Scientist: A glutamate stands out beside a patch of isoleucines on a helical face of our target, a DUF1330 domain-containing protein from Pseudomonadota. The binder is a nanobody modelled against that face.

The target sequence is MLKNKAAYLLFSFSQSENMKGFGTYARIADVILKKFGGELIIAGANASSISTFEGCWPAETGLSMIQFPSRQHLEDFWNCTEYQEIIEMRTNILKPNFTIGFSNK

The starting nanobody is EVQLVESGGGLVQPGRSLTLSCAASGFTFNYGPSGWYRQAPGKQRELVALILRDIILYADSVKGRFTISRDNAKNSIYLQMNSLRPEDTALYYCAKYDRVVSGGIYRRYWYWGQGTQVTVSS

Structure prediction before any mutation:
């Protein structure tokens, strides 16, 4: 598998009505994640782009995924001081259901 | 009490420079993002420059002309504005993302100064 050591940060969220300030968060977060080799590969999929084949997916709930070169890169990104200082800029707008990291190993 | 106080605005001719300053009291610039926004009459407030540790962002319209900096010892941020143009005319706001306890309630949001006017005109 081309990416059997890759790691993925997967997060699900409900979106608030007020998106003010999200653009600023996104620009900062993009700079940070790129320092750790991260790439946003699913950017806010929502009900209109999510098919539910088994189980239930809550209404008005989105999904995003960032790929990293390794589990260590993902964890270093998450724990870095710069990202930790802006987390609430995101969670005040995209209220988290879950945020998880995983890899294919 | 938390405050952000801008200074350094004024009336200047096109092509000239100004330096804006913002001093904080009640919290420090060493946590979270901070920076400068501006609002021209009839327009929405827009990001001009932002700083978070070593990360610096600029609006495309000011790149190469404006420089943001931070002095932690003076608890201040600055905006050096060079080669000013009439379209830079606006009320400039200092902004800081932080958390403050107010009335026993913990709050995390953007804090804003009162603004300092920059007018670029012949």
């Amino acid at each position: 598998m081309l990416k059997n050591k890759a790691a993925y940060l997967l997060f699900s969220f409900s979106q608030s009505e007020n998106m003010k300030g999200f653009g600023t968060y996104a620009r900062i977060a993009d700079v940070i994640l790129k320092k750790f080799g991260g790439e946003l590969i699913i950017a806010g999929a929502n009900a209109s782009s999510i098919s539910t084949f088994e189980g239930c997916w809550p209404a008005e709930t989105g999904l995003s995924m960032i790929q990293f070169p390794s589990r260590q890169h993902l964890e270093d990104f998450w724990n870095c001081t710069e990202y930790q200082e802006i987390i609430e800029m995101r969670t005040n707008i995209l209220k988290p259901n879950f945020t998880i990291g995983f890899s294919n190993k | 009490e938390v405050q952000l106080v801008e200074s350094g605005g004024g009336l200047v001719q096109p092509g000239r420079s100004l330096t804006l300053s913002c001093a904080a009291s009640g919290f420090t610039f060493n946590y979270g993002p901070s920076g400068w926004y501006r609002q021209a009459p009839g327009k929405q407030r827009e990001l001009v420059a932002l700083i978070l540790r070593d990360i610096i962002l600029y609006a495309d319209s000011v790149k190469g002309r404006f420089t943001i900096s931070r002095d932690n010892a003076k608890n201040s941020i600055y905006l050096q504005m060079n080669s000013l143009r009439p379209e830079d005319t606006a009320l400039y706001y200092c902004a800081k993302y932080d958390r403050v306890v107010s009335g026993g309630i913990y709050r995390r949001y953007w804090y804003w100064g009162q603004g300092t006017q920059v007018t670029v005109s012949s």

How are its variants compared?

Colleague: Structures and outcomes alike are computed rather than measured, with each change judged by how a predictive model rates the interface. Every trial modifies the best design so far, called the reference. Numbering runs sequentially along each chain, without an antibody scheme.

Scientist: The binder's Ile55, in CDR2, rests against the target's Val31, Ile32 and Glu82. What does I55H do?

Colleague: Predicted affinity is far lower, and no reliable complex emerges. A polar ring probably suits the greasy valine and isoleucine poorly.

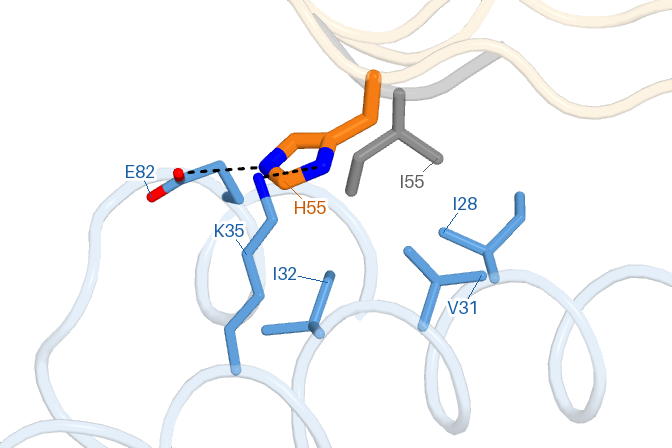
I55H, with the old side chain in gray, the new one in orange, and target residues including Val31, Ile32 and Glu82 in blue. These views use one predicted model apiece and draw its polar contacts as dashes; only those that persist from model to model count as bonds in the text.

Scientist: What about L52I/Y58W? The binder's Leu52 touches the target's Glu82, and its Tyr58 has a backbone hydrogen bond with the target's Arg27.

Colleague: The predicted effect is strongly negative. The nanobody cannot be placed with confidence, so contacts cannot show whether the altered branching or the larger ring is responsible.

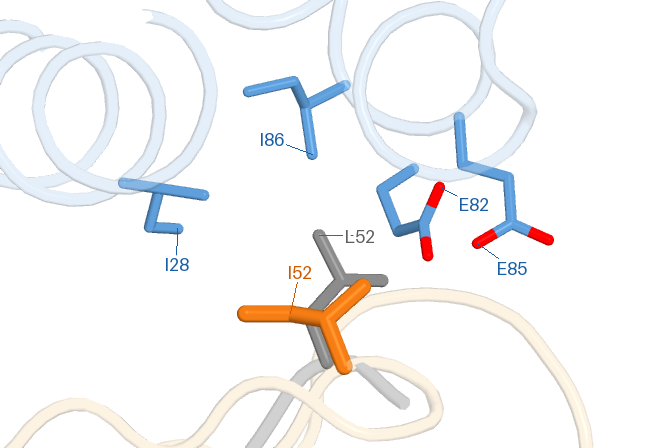
L52I near the target's Ile28, Glu82, Glu85 and Ile86.

Scientist: The binder's Leu57 lies against the target's Arg27 and Ile28. How does L57F fare?

Colleague: It is predicted to be very harmful, leaving no dependable binding position. The phenyl ring may be too large for the space leucine fills.

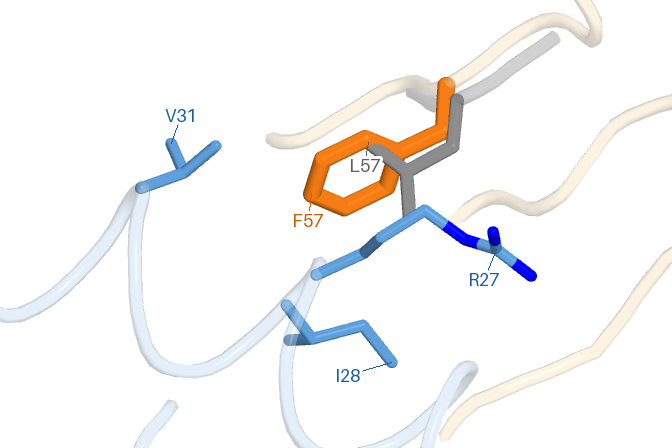
L57F beside the target's Arg27, Ile28 and Val31.

Scientist: G32S/Y58K changes binder residues that have backbone hydrogen bonds with the target, Gly32 with Glu85 and Tyr58 with Arg27. What happens?

Colleague: Predicted affinity is lower. Lys58 keeps its bond, but Ser32 only grazes Glu85. That glutamate also loses its contact with the binder's Tyr31 and its salt bridge with the binder's Arg53. Adding a side chain at 32 may displace CDR1, though this trial does not isolate it.

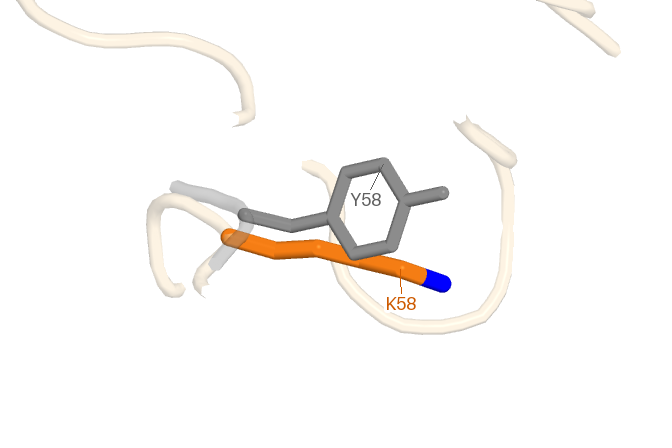
The Y58K substitution in the binder.

Scientist: And L52H/R108K? Leu52 meets the target's Glu82, while Arg108, in CDR3, forms a salt bridge with the target's Glu88.

Colleague: The pair is predicted to be helpful and becomes the reference. His52 contacts the target's Ile28, Glu85 and Ile86 and hydrogen-bonds to the Glu82 backbone. Lys108 preserves the salt bridge, and the binder's Asp54 gains one with the target's Lys35. A ring that both packs and donates a hydrogen bond is a plausible explanation, but either substitution could contribute.

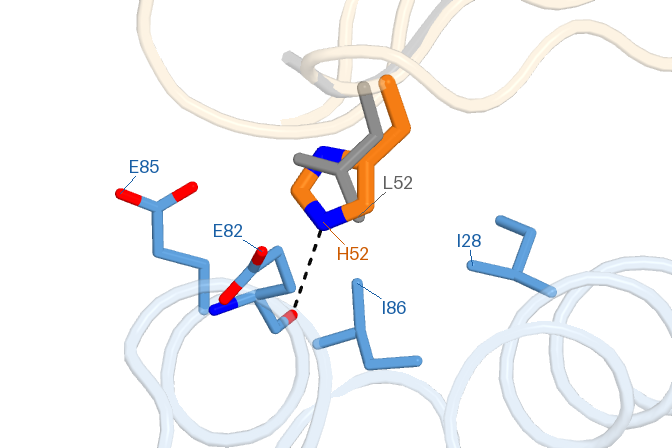
L52H among the target's Ile28, Glu82, Glu85 and Ile86.

Scientist: With His52 now against the target's Ile28, Glu85 and Ile86, what does H52Y bring?

Colleague: Predicted affinity is higher, and Tyr52 is carried forward. It retains the isoleucine contacts and the bond to the Glu82 backbone, while also leaning on Glu82 and hydrogen-bonding to Glu85. The longer ring seems to fill the site better, outweighing the loss of the binder's Gly32 bond to Glu85.

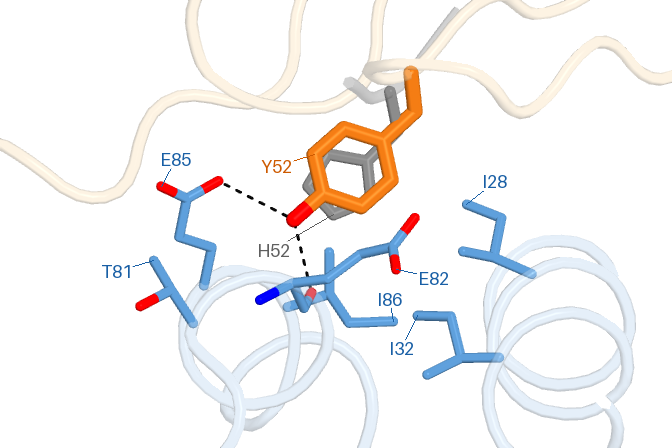
H52Y with target residues including Ile28, Glu82, Glu85 and Ile86.

Scientist: Y52N/Y109S replaces that tyrosine, set among the target's isoleucines and glutamates, and the binder's Tyr109, which has no lasting target contact. What is the result?

Colleague: The predicted effect is large and negative, with no trustworthy arrangement of the chains. Asparagine can hydrogen-bond but probably lacks the surface to replace the ring. An indirect effect of Ser109 remains possible.

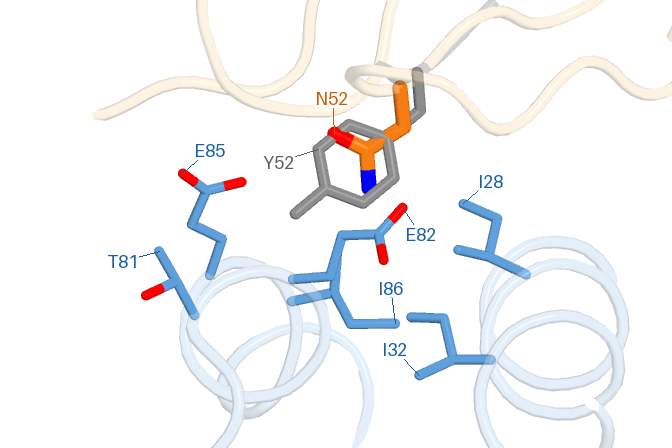
Y52N facing the target's Ile28, Glu82, Glu85 and Ile86.

Scientist: In this reference, the binder's Ile55 touches the target's Val31 and Ile32. What about I55W?

Colleague: It is predicted to be harmful. Trp55 keeps those contacts and reaches the target's Lys35 and Glu82, but the binder's Asp54 loses its salt bridge to Lys35. The bulky ring may disturb that pairing, so touching more of the target need not help.

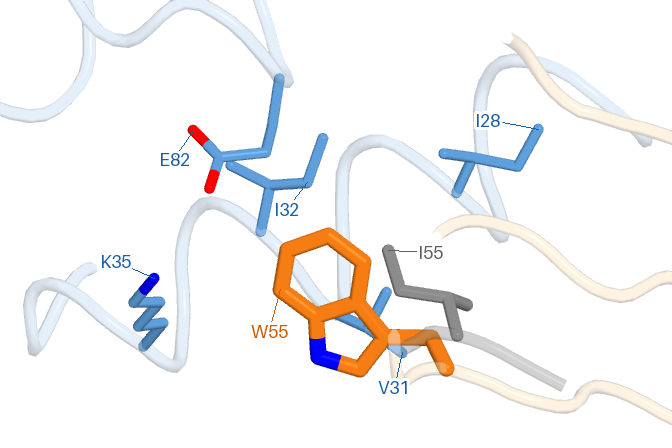
I55W beside the target's Val31, Ile32, Lys35 and Glu82.

Scientist: L50M/I55W combines that change beside Val31 and Ile32 with one at the binder's Leu50, which contacts the target's Ile28. How does it compare?

Colleague: Predicted affinity is far lower than the reference's. Met50 only brushes the target's Thr24 and Ile28, while Trp55 meets Val31, Ile32 and Glu82 and the Asp54 salt bridge is again absent. Since I55W alone costs less, methionine probably adds harm by loosening the packing on Ile28.

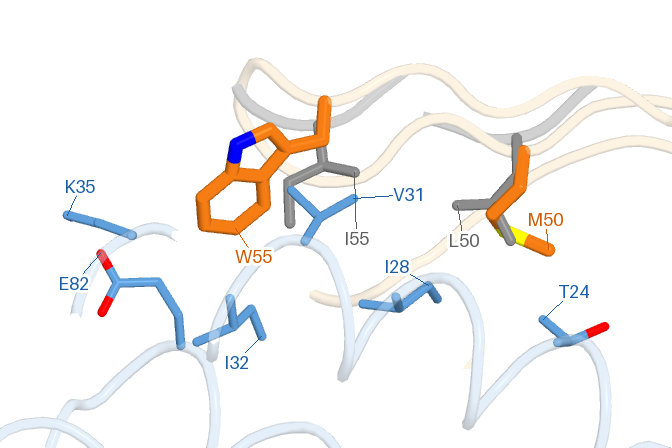
L50M/I55W with the target's Thr24, Ile28, Val31, Ile32, Lys35 and Glu82.

Scientist: What if Leu50, on the target's Ile28, is changed alone, as L50Y?

Colleague: That is predicted to be severely harmful, and the binding position becomes uncertain. Taken with methionine, this suggests that leucine's compact, branched shape matters here.

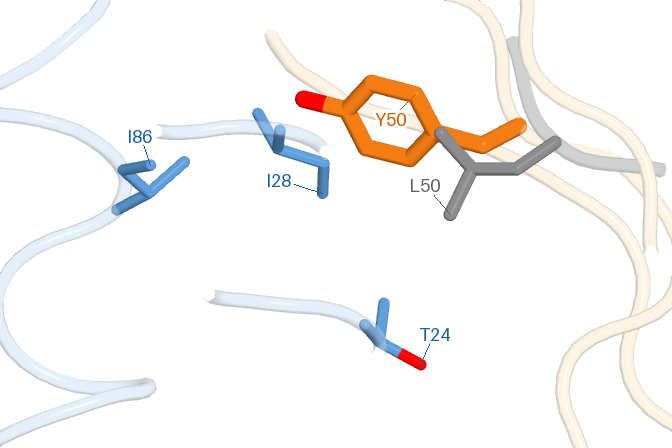
L50Y near the target's Thr24, Ile28 and Ile86.

Scientist: Consider L57Y/Y109L. Leu57 sits on the target's Arg27 and Ile28, and the binder's Tyr109 has no consistent partner.

Colleague: The predicted effect is strongly negative. Tyr57 touches and hydrogen-bonds to Arg27 but leaves Ile28, and the binder's Tyr58 loses its backbone bond to Arg27. Leu109 finds no steady contact either. As with phenylalanine, a ring at 57 appears to fit badly.

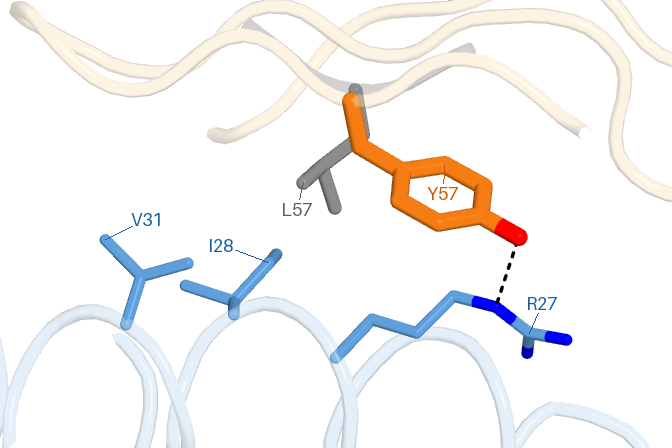
L57Y beside the target's Arg27, Ile28 and Val31.

Scientist: And D54E/L57Y? Leu57 has those same contacts, while the binder's Asp54 pairs with the target's Lys35, close to the like-charged Glu82.

Colleague: Predicted affinity is again much lower. Glu54 keeps both the salt bridge and the unfavorable neighbor. Tyr57 bonds to Arg27, but its Ile28 contact and the Tyr58 backbone bond are missing. The repeated pattern points to the shared L57Y substitution.

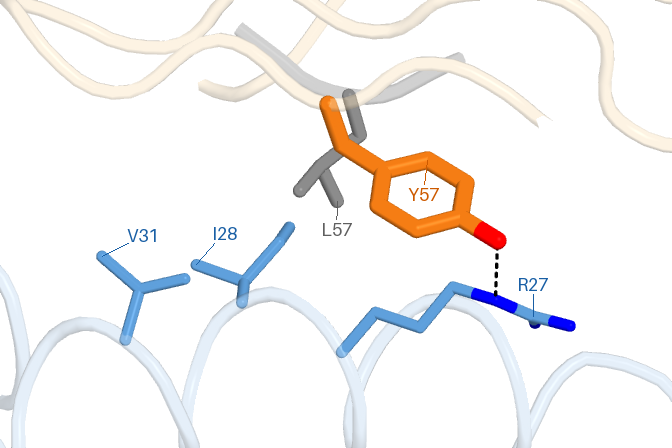
L57Y, from D54E/L57Y, with the target's Arg27, Ile28 and Val31.

Scientist: Y52N/L57F changes binder residues that both touch the target's Ile28. What do they do together?

Colleague: They are predicted to be very harmful, and no convincing complex forms. L57F has a similar effect alone in the starting design, so this trial says little about asparagine itself.

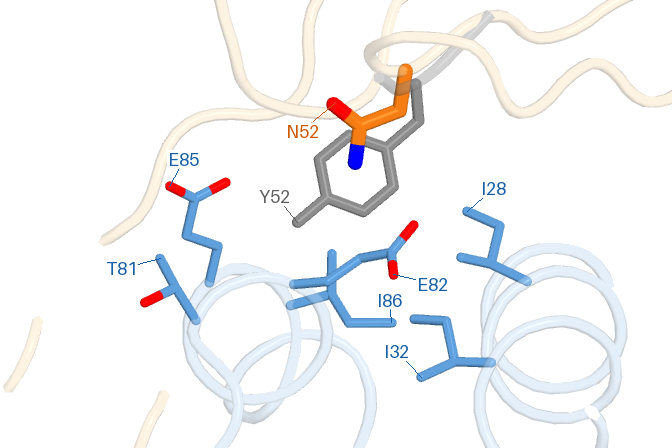
Y52N laid onto the reference's pose, near the target's Ile28, Glu82, Glu85 and Ile86.

Scientist: How about Y31W/Y97W? In the reference, the binder's Tyr31 has no steady contact, while its Tyr97 lies against the target's Met89 and bonds to that residue's backbone.

Colleague: The predicted effect is positive, and both substitutions join the reference. Trp31 rests on the target's Glu85 and hydrogen-bonds to it. Trp97 covers the target's Glu88 and Met89 and bonds to the Glu85 backbone. Tryptophan offers a broad face and a hydrogen-bond donor, which plausibly suits this partly acidic, partly greasy helix. Neither substitution can be credited separately.

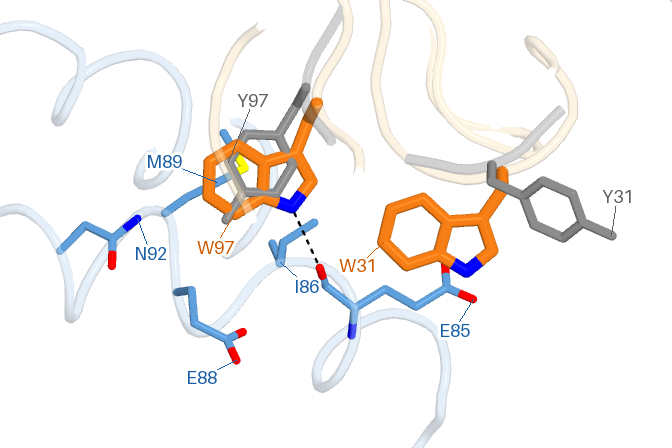
Y31W/Y97W along the target's Glu85, Ile86, Glu88, Met89 and Asn92.

Scientist: Tyr52 still contacts the target's Ile28 and Ile86 and bonds to Glu85 and the Glu82 backbone. What does Y52R do?

Colleague: Predicted affinity is far lower, with no reliable placement. Despite the nearby glutamates, positive charge seems a poor replacement for a ring against the isoleucines.

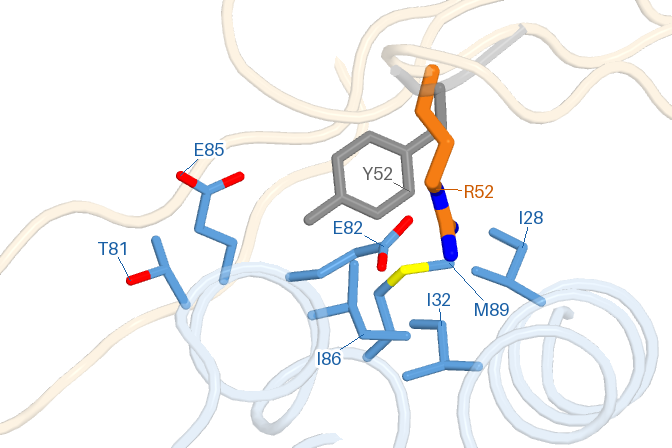
Y52R laid onto the reference's pose, with target residues including Ile28, Glu82, Glu85 and Ile86.

Scientist: And Y58E, where the binder's Tyr58 has its backbone bond with the target's Arg27?

Colleague: It is predicted to be harmless but brings no clear gain, so the reference keeps Tyr58. Glu58 retains the bond, as Lys58 does, probably because a backbone contact depends little on the side chain.

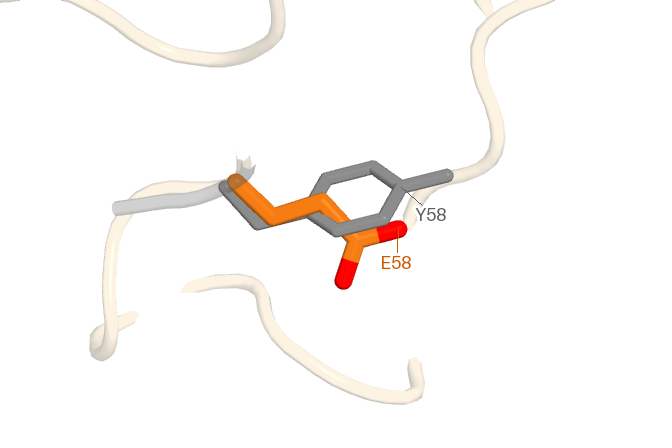
The Y58E substitution in the binder.

Scientist: What comes of G32R/W97Y? Gly32 now only skims the target's Glu85, while Trp97 bonds to that residue's backbone and covers Glu88 and Met89.

Colleague: Predicted affinity is lower. Arg32 gains a salt bridge with Glu85, but the binder's Trp31 and Tyr52 lose their hydrogen bonds to it. Tyr97 returns to the Met89 backbone and gives up Glu88. Arginine may compete for an already well-paired glutamate, though the smaller ring at 97 could also explain the loss.

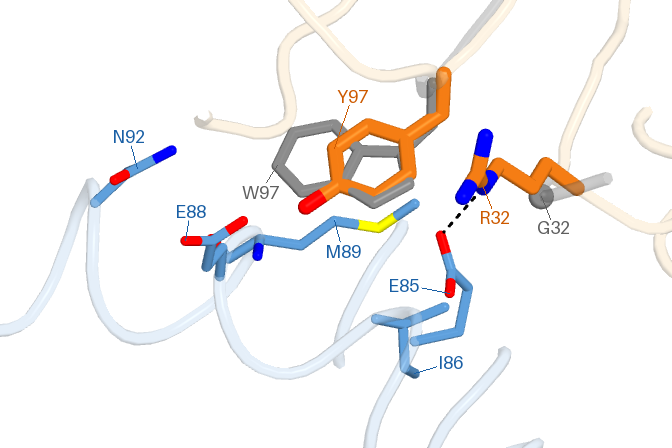
G32R/W97Y near the target's Glu85, Ile86, Glu88, Met89 and Asn92.

Scientist: Which design ranks highest overall?

Colleague: The one carrying Y31W/L52Y/Y97W/R108K, whose interface is modelled with confidence and whose predicted affinity is far higher than the start's.

Its sequence is EVQLVESGGGLVQPGRSLTLSCAASGFTFNWGPSGWYRQAPGKQRELVALIYRDIILYADSVKGRFTISRDNAKNSIYLQMNSLRPEDTALYYCAKWDRVVSGGIYRKYWYWGQGTQVTVSS

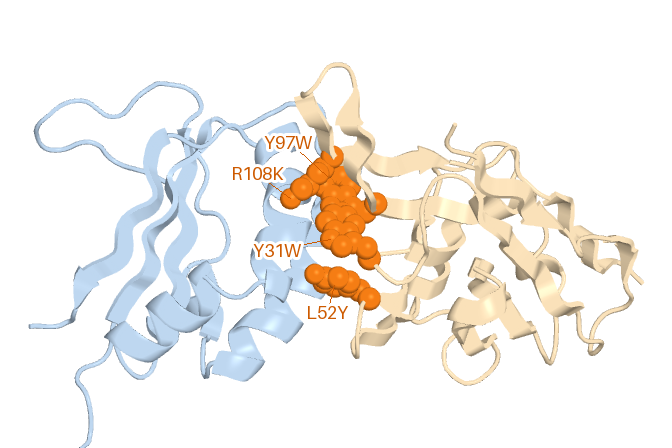
The whole final complex, with the target in pale blue, the binder in pale orange, and side chains that differ from the start as orange spheres.

Scientist: So what does this target want from a binder?

Colleague: Along the target helix bearing Glu82, Glu85 and Met89, the predictions favor rings that also donate hydrogen bonds: tyrosine at binder position 52, and tryptophans, assessed as a pair, at 31 and 97. Around them, the binder's Arg53, Asp54 and Lys108 form salt bridges with the target's Glu85, Lys35 and Glu88, respectively. The binder's Pro33 and Trp110 add packing and its Tyr37 bonds to the target's Thr24, though no trial varies them.

Against the target's Ile28, Val31 and Ile32, the predictions favor compact, branched, nonpolar side chains, namely the binder's Leu50, Ile55 and Leu57, with the backbone bond at 58 preserved. They argue against rings at 50, 55 and 57, against methionine at 50 and arginine at 52, and, less certainly, against asparagine or isoleucine at 52 and replacing Gly32.